# A minibinder against a staphylococcal recombinase family protein

The binder covers a surface of short loops and helical segments on a recombinase family protein from Staphylococcus, where hydrophobic side chains lie among polar and acidic ones. It is a 91-residue minibinder that meets this surface with its third and fourth helices.

Target sequence: MKYGYIRPVTINDDLNEQKKKIETHTNEIVEEIHANNKKRNILDVLLNEKLVPGDMLYVTDLCILADSTKHLVDILDYLSQEDISCLL

Starting binder: SLELEAELDEFEAQIMAETDPSDFIALASRALNRMYEIARGTELEEAFAKVRAILMRAARANPEYIPMVKRNIRQMIRDLRELLREQRANQ

A model of the two together, with the target as the first chain:
């Protein structure tokens, strides 16, 4: 299954631009709650409860997934281990 | 050190200002290589090596990815600033 994940990186991020780009690939789009860079509850549910091997995860930018470069690598490694494709 | 942070500030300014795709690729390569050198021997070393490869592949593959590459280089610079400040606080 194909999922999209959108999140404001700053308070002024235009989520409509993210959604529009991802909608060319899938209508299964989940949105994170803004302004809590340390908590990604919606992403956590997606990673742990919805995604299965062979699924695809679309984001418009890698920095949407993580707060730091180390955190980004941890997420990408997890997706690779679970056989989930991360696409831009 | 404060000298390394000034160097990172200069790279950030150059990265954000560059608009030519070929010139950007050369600049990004220099910046990412230098950031990896600063990260060597630290907890950031492995992560920086991996993300450098991803970002350079993206920038070379399609100019449309350059804005994303810029944002992720800025995140790497923020990570390094935080590390350098922690190291000073522990001295």
């Amino acid at each position: 299954m194909k999922y999209g994940y959108i999140r404001p990186v700053t308070i002024n991020d235009d989520l409509n631009e993210q959604k529009k780009k991802i909608e060319t690939h899938t209508n299964e789009i989940v949105e994170e709650i803004h302004a809590n860079n340390k908590k990604r509850n919606i992403l956590d549910v997606l990673l742990n409860e919805k995604l299965v091997p062979g699924d695809m995860l679309y984001v418009t930018d890698l920095c949407i997934l993580a707060d730091s470069t180390k955190h980004l690598v941890d997420i990408l490694d997890y997706l690779s281990q679970e056989d989930i494709s991360c696409l831009l | 050190s404060l000298e390394l942070e000034a160097e990172l500030d200069e790279f950030e300014a150059q990265i954000m200002a560059e608009t030519d795709p070929s010139d950007f690729i050369a600049l990004a390569s220099r910046a990412l290589n230098r950031m990896y050198e600063i990260a060597r021997g630290t907890e950031l070393e492995e992560a920086f090596a991996k993300v450098r490869a991803i970002l350079m592949r993206a920038a070379r593959a399609n100019p449309e990815y350059i804005p994303m590459v810029k944002r992720n280089i800025r995140q790497m610079i923020r990570d390094l600033r935080e590390l350098l400040r922690e190291q000073r606080a522990n001295q």

All structures here are computed, as is every verdict on whether a change strengthens, weakens or preserves binding; none is measured. Each mutant is built on and compared with the template, the best design up to that point. Changes always refer to the binder.

## Around target Ser68 and Thr69

The mutant p.Gln75Ser shortens a helix 4 residue that hydrogen-bonds to the backbone of target Asp67 and rests against target Ser68. Following this change, the complex is predicted to be far less stable, and no reliable binding arrangement emerges. Serine is probably too short to reach this loop.

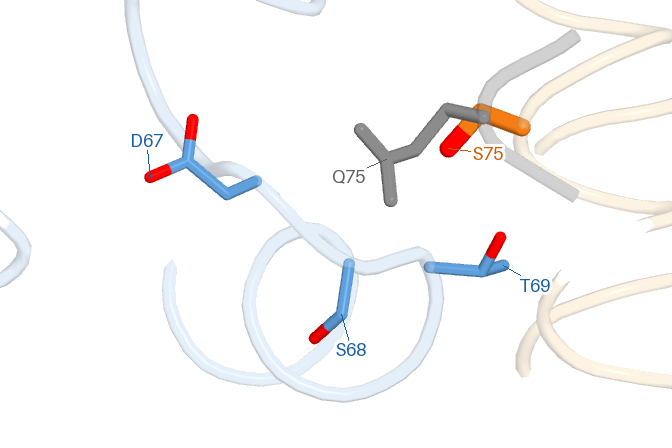
The p.Gln75Ser change beside target Asp67, Ser68 and Thr69, with the old side chain gray, the new one orange and target residues blue, as in all the close-ups. In every panel, a dashed line is a polar contact in that particular model; the discussion ignores those that don't recur across predictions.

On helix 3, p.Ala47Gly removes a methyl group that touches target Thr69 and Val73. The variant is thought to be much less able to bind, and its placement on the target is uncertain. Glycine likely costs both a snug contact and some helix stability.

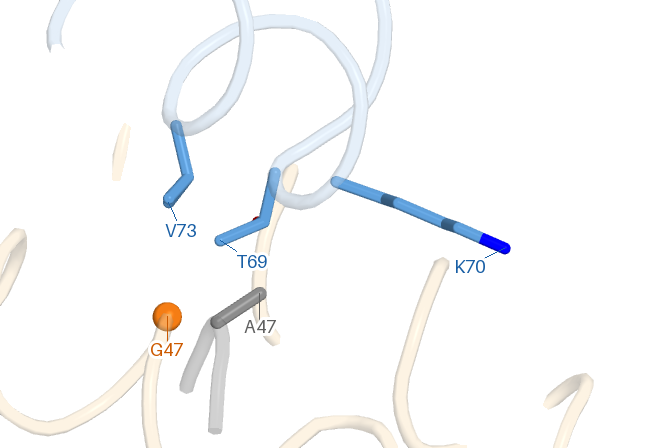
The p.Ala47Gly change with target Thr69, Lys70 and Val73.

## Target Leu88, Asp77 and Thr69

Binder Ala58, on helix 3, has no consistent contact with the target, and p.Ala58Tyr puts an aromatic ring there. This renders the binder more potent in the prediction. The tyrosine lies against target Leu88, presumably covering hydrophobic surface that alanine cannot reach. Tyr58 joins the template.

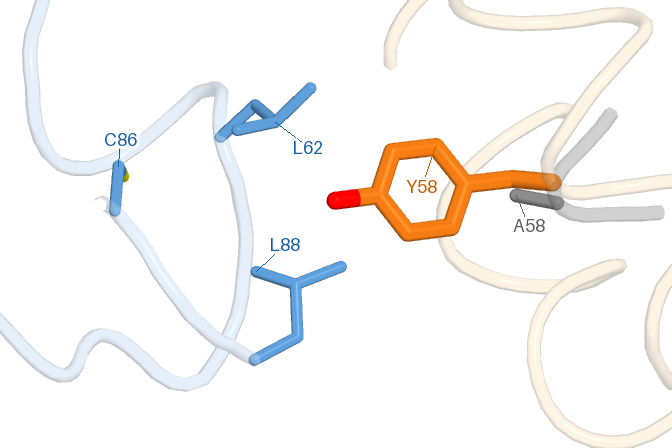
The p.Ala58Tyr change with target Leu62, Cys86 and Leu88.

The change p.Lys50Ile replaces a helix 3 lysine that leans on target Val73 and forms a salt bridge with target Asp77. The modelled complex is about equally stable. Isoleucine keeps the Val73 contact without the salt bridge, suggesting that aliphatic packing can make up for the charge pair. The template retains Lys50.

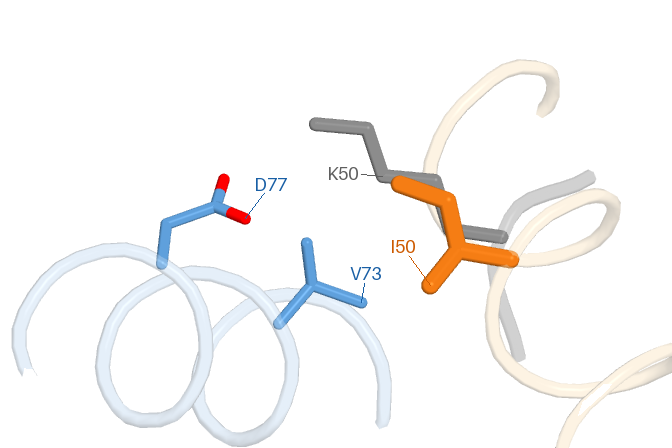
The p.Lys50Ile change with target Val73 and Asp77.

The mutant p.Lys50Met/p.Asp79Asn alters that lysine along with a helix 4 aspartate, which touches target Ser68 and hydrogen-bonds to the backbone and side chain of target Thr69. It is expected to be far less able to bind, and the model gives no dependable complex. Since position 50 tolerates isoleucine, suspicion falls on losing the aspartate, a good acceptor for the backbone NH groups that open a helix. Neither change is tested alone, however.

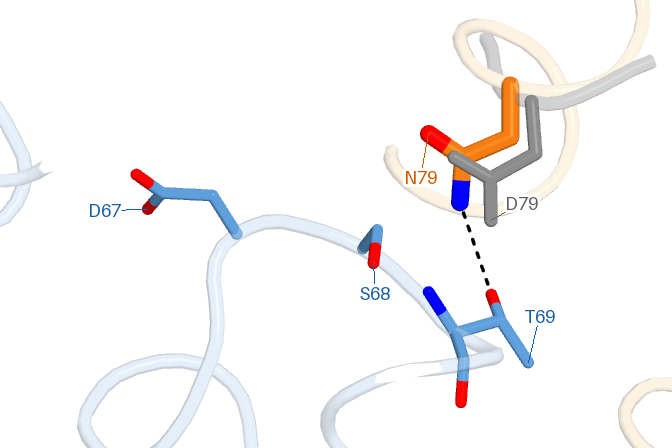
The p.Asp79Asn change with target Asp67, Ser68 and Thr69.

With p.Tyr58Glu, an acid replaces the ring that covers target Leu88. This renders the binder less potent in the calculation. Glutamate still reaches Leu88, but a charged group is probably a poor partner for a leucine.

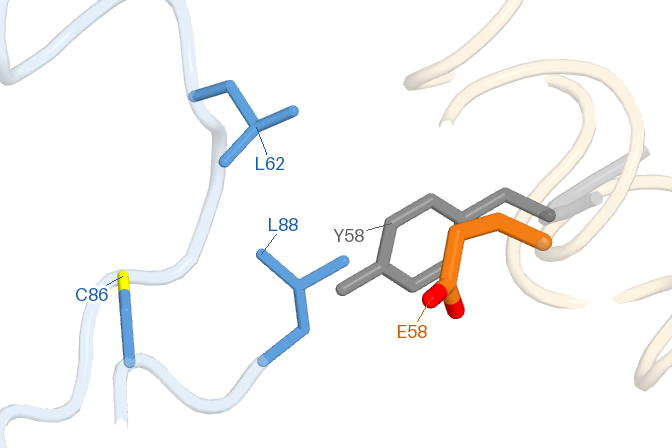
The p.Tyr58Glu change with target Leu62, Cys86 and Leu88.

The mutant p.Tyr58Leu offers target Leu88 an aliphatic side chain in place of the same ring. The predicted complex is about as stable as before. Leucine maintains the contact, so hydrophobic bulk seems to matter more than aromaticity. Tyr58 stays in the template.

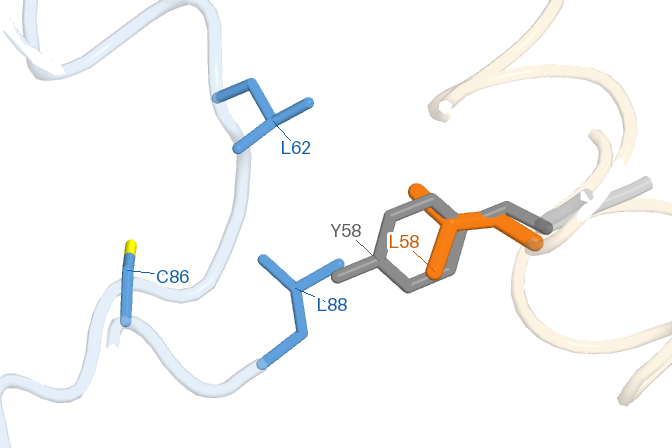
The p.Tyr58Leu change with target Leu62, Cys86 and Leu88.

## The target's Thr69 helix and Asp61

The change p.Ala47His enlarges the binder alanine, which in this template touches target Thr69, Lys70 and Val73. The variant is thought to be far less able to bind, with no trustworthy fit to the target. An imidazole ring probably has no room where the helices approach so closely.

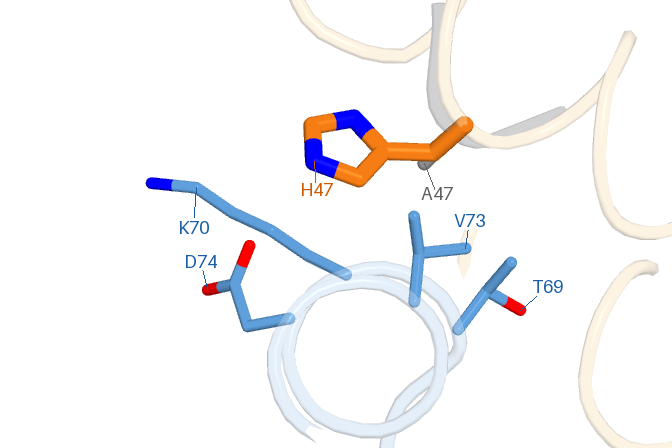
The p.Ala47His change with target Thr69, Lys70, Val73 and Asp74.

The mutant p.Phe48His/p.Met68Leu changes a helix 3 phenylalanine that touches target Thr69 and a helix 4 methionine that lies across target Asp61, Leu62 and Leu88. The pair renders the binder much less potent in the prediction and leaves its position unresolved. Histidine is more polar than phenylalanine, and leucine is shorter and less adaptable than methionine; either could disturb the packing.

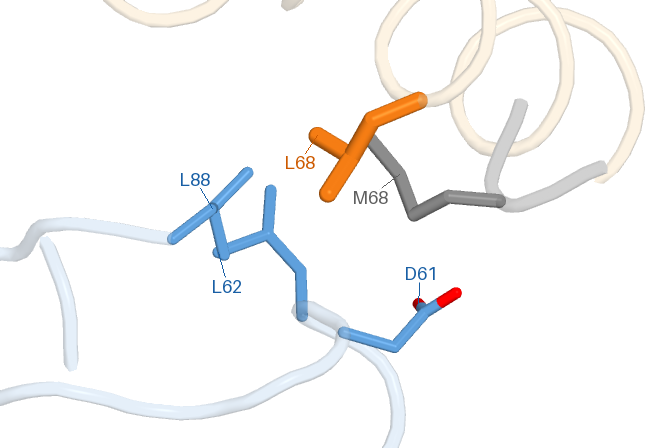
The p.Met68Leu change with target Asp61, Leu62 and Leu88.

In p.Phe48Leu/p.Arg71Glu, the ring against target Thr69 gives way to leucine, and the helix 4 arginine that forms a salt bridge with target Asp61 becomes an acid. The computed complex is far less stable and has no well-defined geometry. Repulsion from Asp61 is a plausible cause, though it cannot be separated from the loss of the ring.

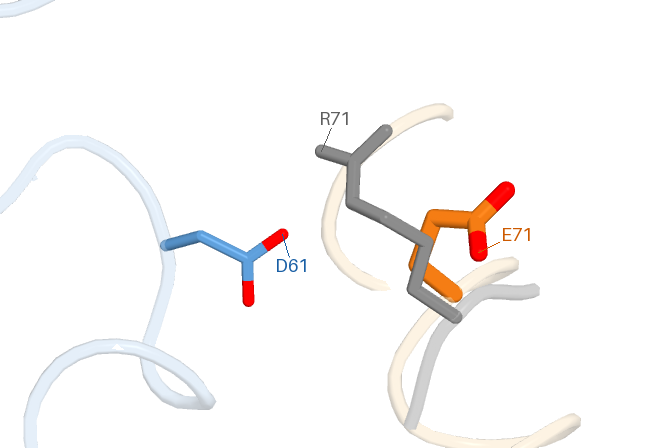
The p.Arg71Glu change with target Asp61.

The change p.Ala47Leu puts a larger hydrophobic residue in place of the methyl facing target Thr69, Lys70 and Val73. The variant is expected to be much less able to bind, and no convincing complex forms in the model. Together with the histidine result, this points to a limit on size regardless of polarity.

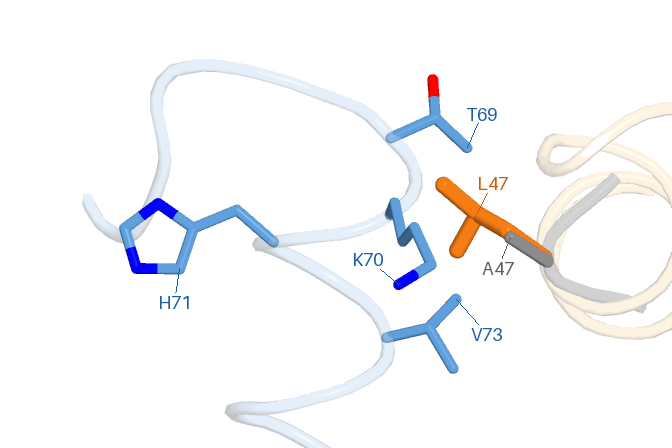
The p.Ala47Leu variant laid onto the earlier design's pose, with target Thr69, Lys70, His71 and Val73.

The mutant p.Arg71Lys swaps the arginine paired with target Asp61 for another positive residue. This renders the binder less potent in the model. Lysine still makes the salt bridge, so the contacts do not explain the loss. The shape or hydrogen-bond geometry of the side chain may matter beyond its charge.

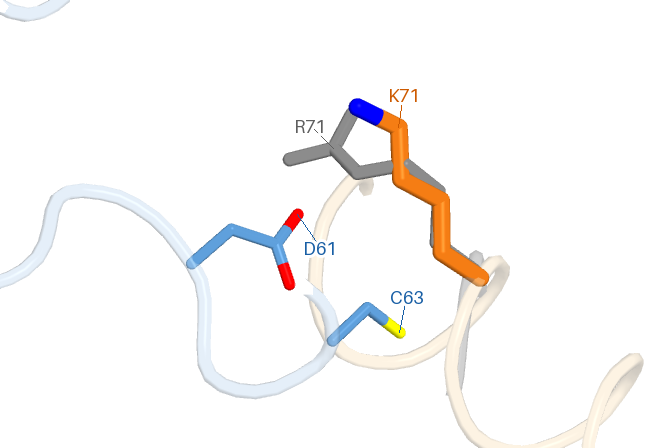
The p.Arg71Lys change with target Asp61 and Cys63.

The mutant p.Ala47Glu/p.Tyr65Val alters the alanine against target Thr69, Lys70 and Val73, and a helix 4 tyrosine that touches target Leu88. Following these changes, the complex is predicted to be far less stable, with no credible docking. Glutamate may crowd position 47, while valine may fall short of Leu88 and suits a helix less well. Their shares of the loss are unknown.

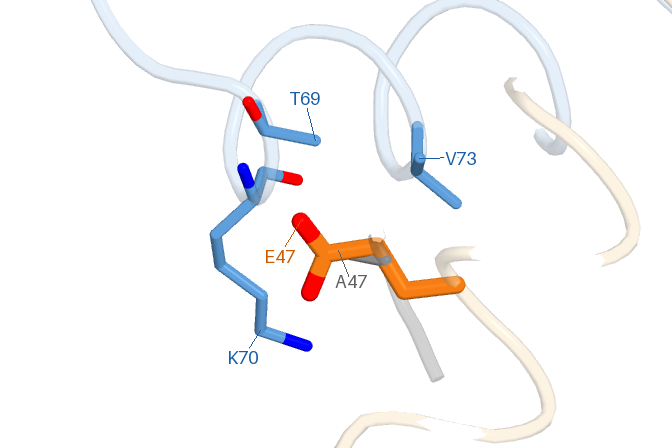
The p.Ala47Glu change with target Thr69, Lys70 and Val73.

The change p.Lys50His places a ring where the binder lysine meets target Val73 and Asp77. The variant is thought to be less able to bind. Like isoleucine, histidine keeps the Val73 contact and loses the salt bridge, but its polar ring probably compensates less well than an aliphatic chain.

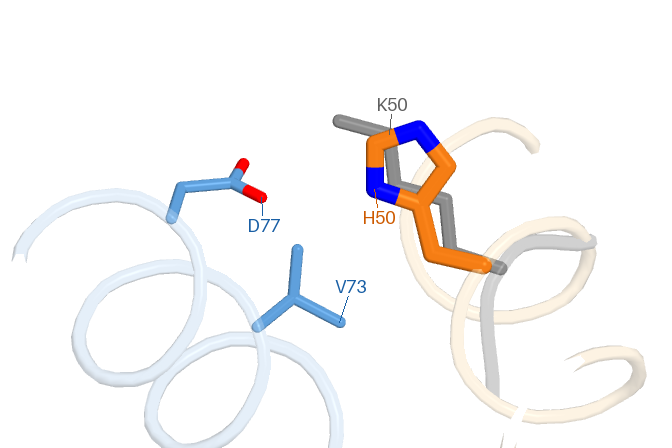
The p.Lys50His change with target Val73 and Asp77.

## The target's Asp67 loop and the surface around it

The mutant p.Gln75Met replaces the glutamine that hydrogen-bonds to the backbone of target Asp67 and touches target Ser68. This renders the binder more potent in the prediction. Methionine keeps the Ser68 contact and gives up the hydrogen bond. Elsewhere, binder Arg78 now bonds to the Asp67 backbone, binder Asn72 bonds to the backbone of target Cys63, and binder Leu44 meets target Lys70. Set beside the serine result, this suggests that position 75 needs length and packing more than a polar tip. Met75 joins Tyr58 in the template.

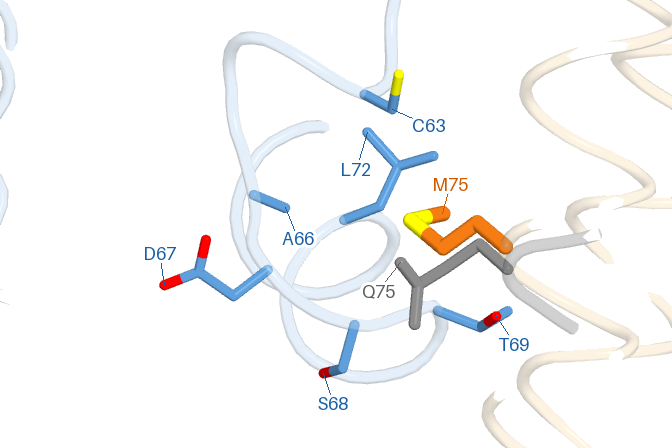
The p.Gln75Met change with target Cys63, Ala66, Asp67, Ser68, Thr69 and Leu72.

With p.Tyr58Asn, a small amide replaces the ring on target Leu88. The modelled complex is far less stable. Asparagine only grazes Leu88, and binder Asn72 trades its hydrogen bond to target Cys63 for a simple contact. A short polar side chain apparently leaves the leucine poorly covered.

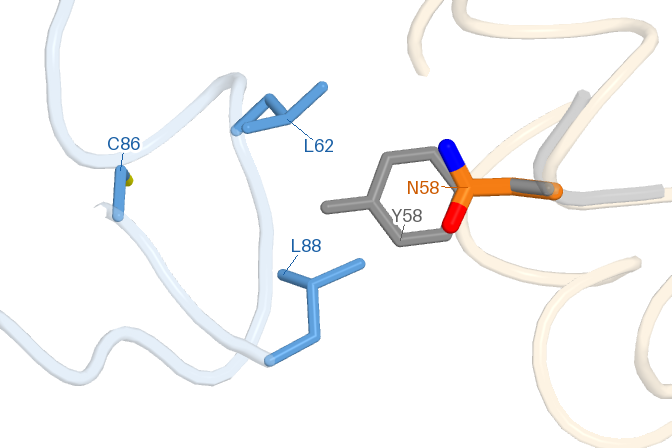
The p.Tyr58Asn change with target Leu62, Cys86 and Leu88.

The change p.Ala47Gly recurs on the Met75 template, removing the methyl against target Thr69, Lys70 and Val73. The variant is again expected to be much less able to bind. Glycine hardly reaches Thr69 and Val73, and binder Leu44, Lys50 and Val51 lose their contacts with target Lys70, Val73 and Thr69, respectively. Val51 meets target Leu72 instead, and binder Met75 gains target Asp67. The methyl therefore seems to help seat helix 3 as a whole.

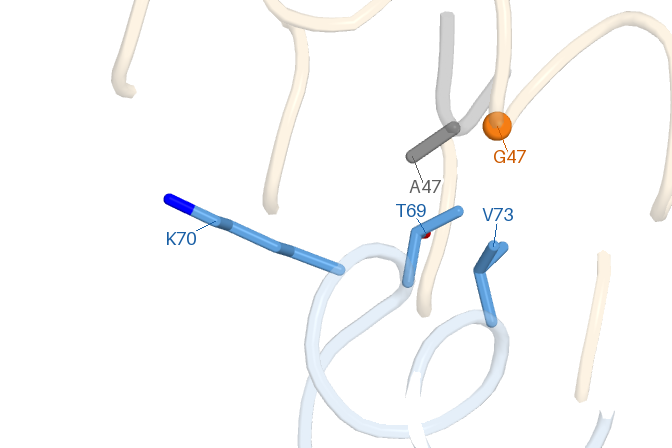
The p.Ala47Gly change with target Thr69, Lys70 and Val73.

The mutant p.Arg71His/p.Asn72Val changes neighbors on helix 4: the arginine that pairs with target Asp61, and the asparagine that hydrogen-bonds to Asp61 and the backbone of target Cys63. Together they render the binder more potent in the prediction. His71 hydrogen-bonds to Asp61 and Val72 nestles against Cys63, while binder Met75 gains target Asp67 and binder Ala47 loses target Val73. Nonpolar contact at Cys63 with a polar partner still on Asp61 may explain the gain, but neither change can be credited alone. Both enter the template.

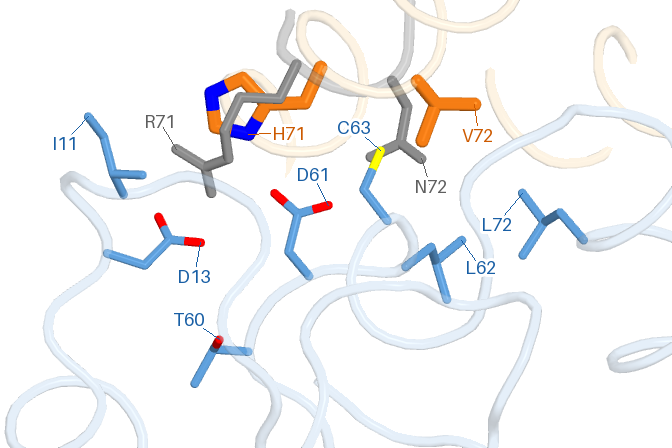
The p.Arg71His/p.Asn72Val changes with target Ile11, Asp13, Thr60, Asp61, Leu62, Cys63 and Leu72.

## The interface as a whole

The best design carries p.Ala58Tyr/p.Arg71His/p.Asn72Val/p.Gln75Met. It is predicted to bind far better than the starting binder, with a confidently modelled interface.

Final binder: SLELEAELDEFEAQIMAETDPSDFIALASRALNRMYEIARGTELEEAFAKVRAILMRYARANPEYIPMVKHVIRMMIRDLRELLREQRANQ

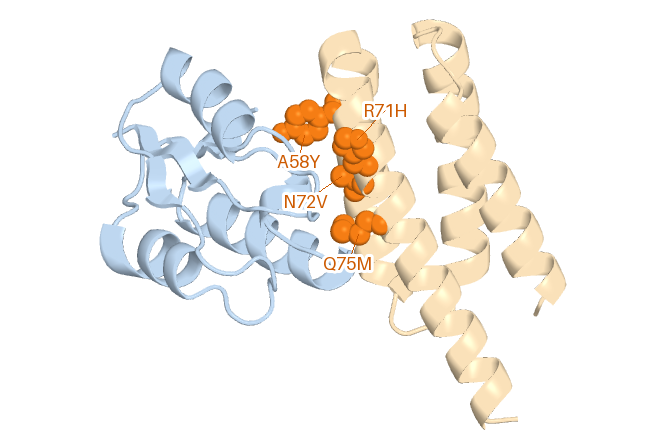
The whole final complex, with the target pale blue, the binder pale orange and the side chains that differ from the start as orange spheres.

On helix 3, the predictions favor alanine at position 47, close against the target's Thr69 helix, and a sizeable hydrophobic residue, tyrosine or leucine, at position 58 over target Leu88. Position 50 accepts lysine or isoleucine against target Val73, so its salt bridge appears optional.

On helix 4, they favor methionine at position 75, which in the final model touches target Asp67, Ser68 and Leu72, and the His71 and Val72 pair facing target Asp61 and Cys63. Binder Phe48 and Asp79 at target Thr69, and binder Tyr65 and Met68 at target Leu88, are worth keeping, although the evidence comes only from double mutants.

The predictions argue against glycine or larger residues at position 47, glutamate or asparagine at 58, histidine at 50 and serine at 75. At position 71 they disfavor lysine and, less certainly, an acid facing target Asp61.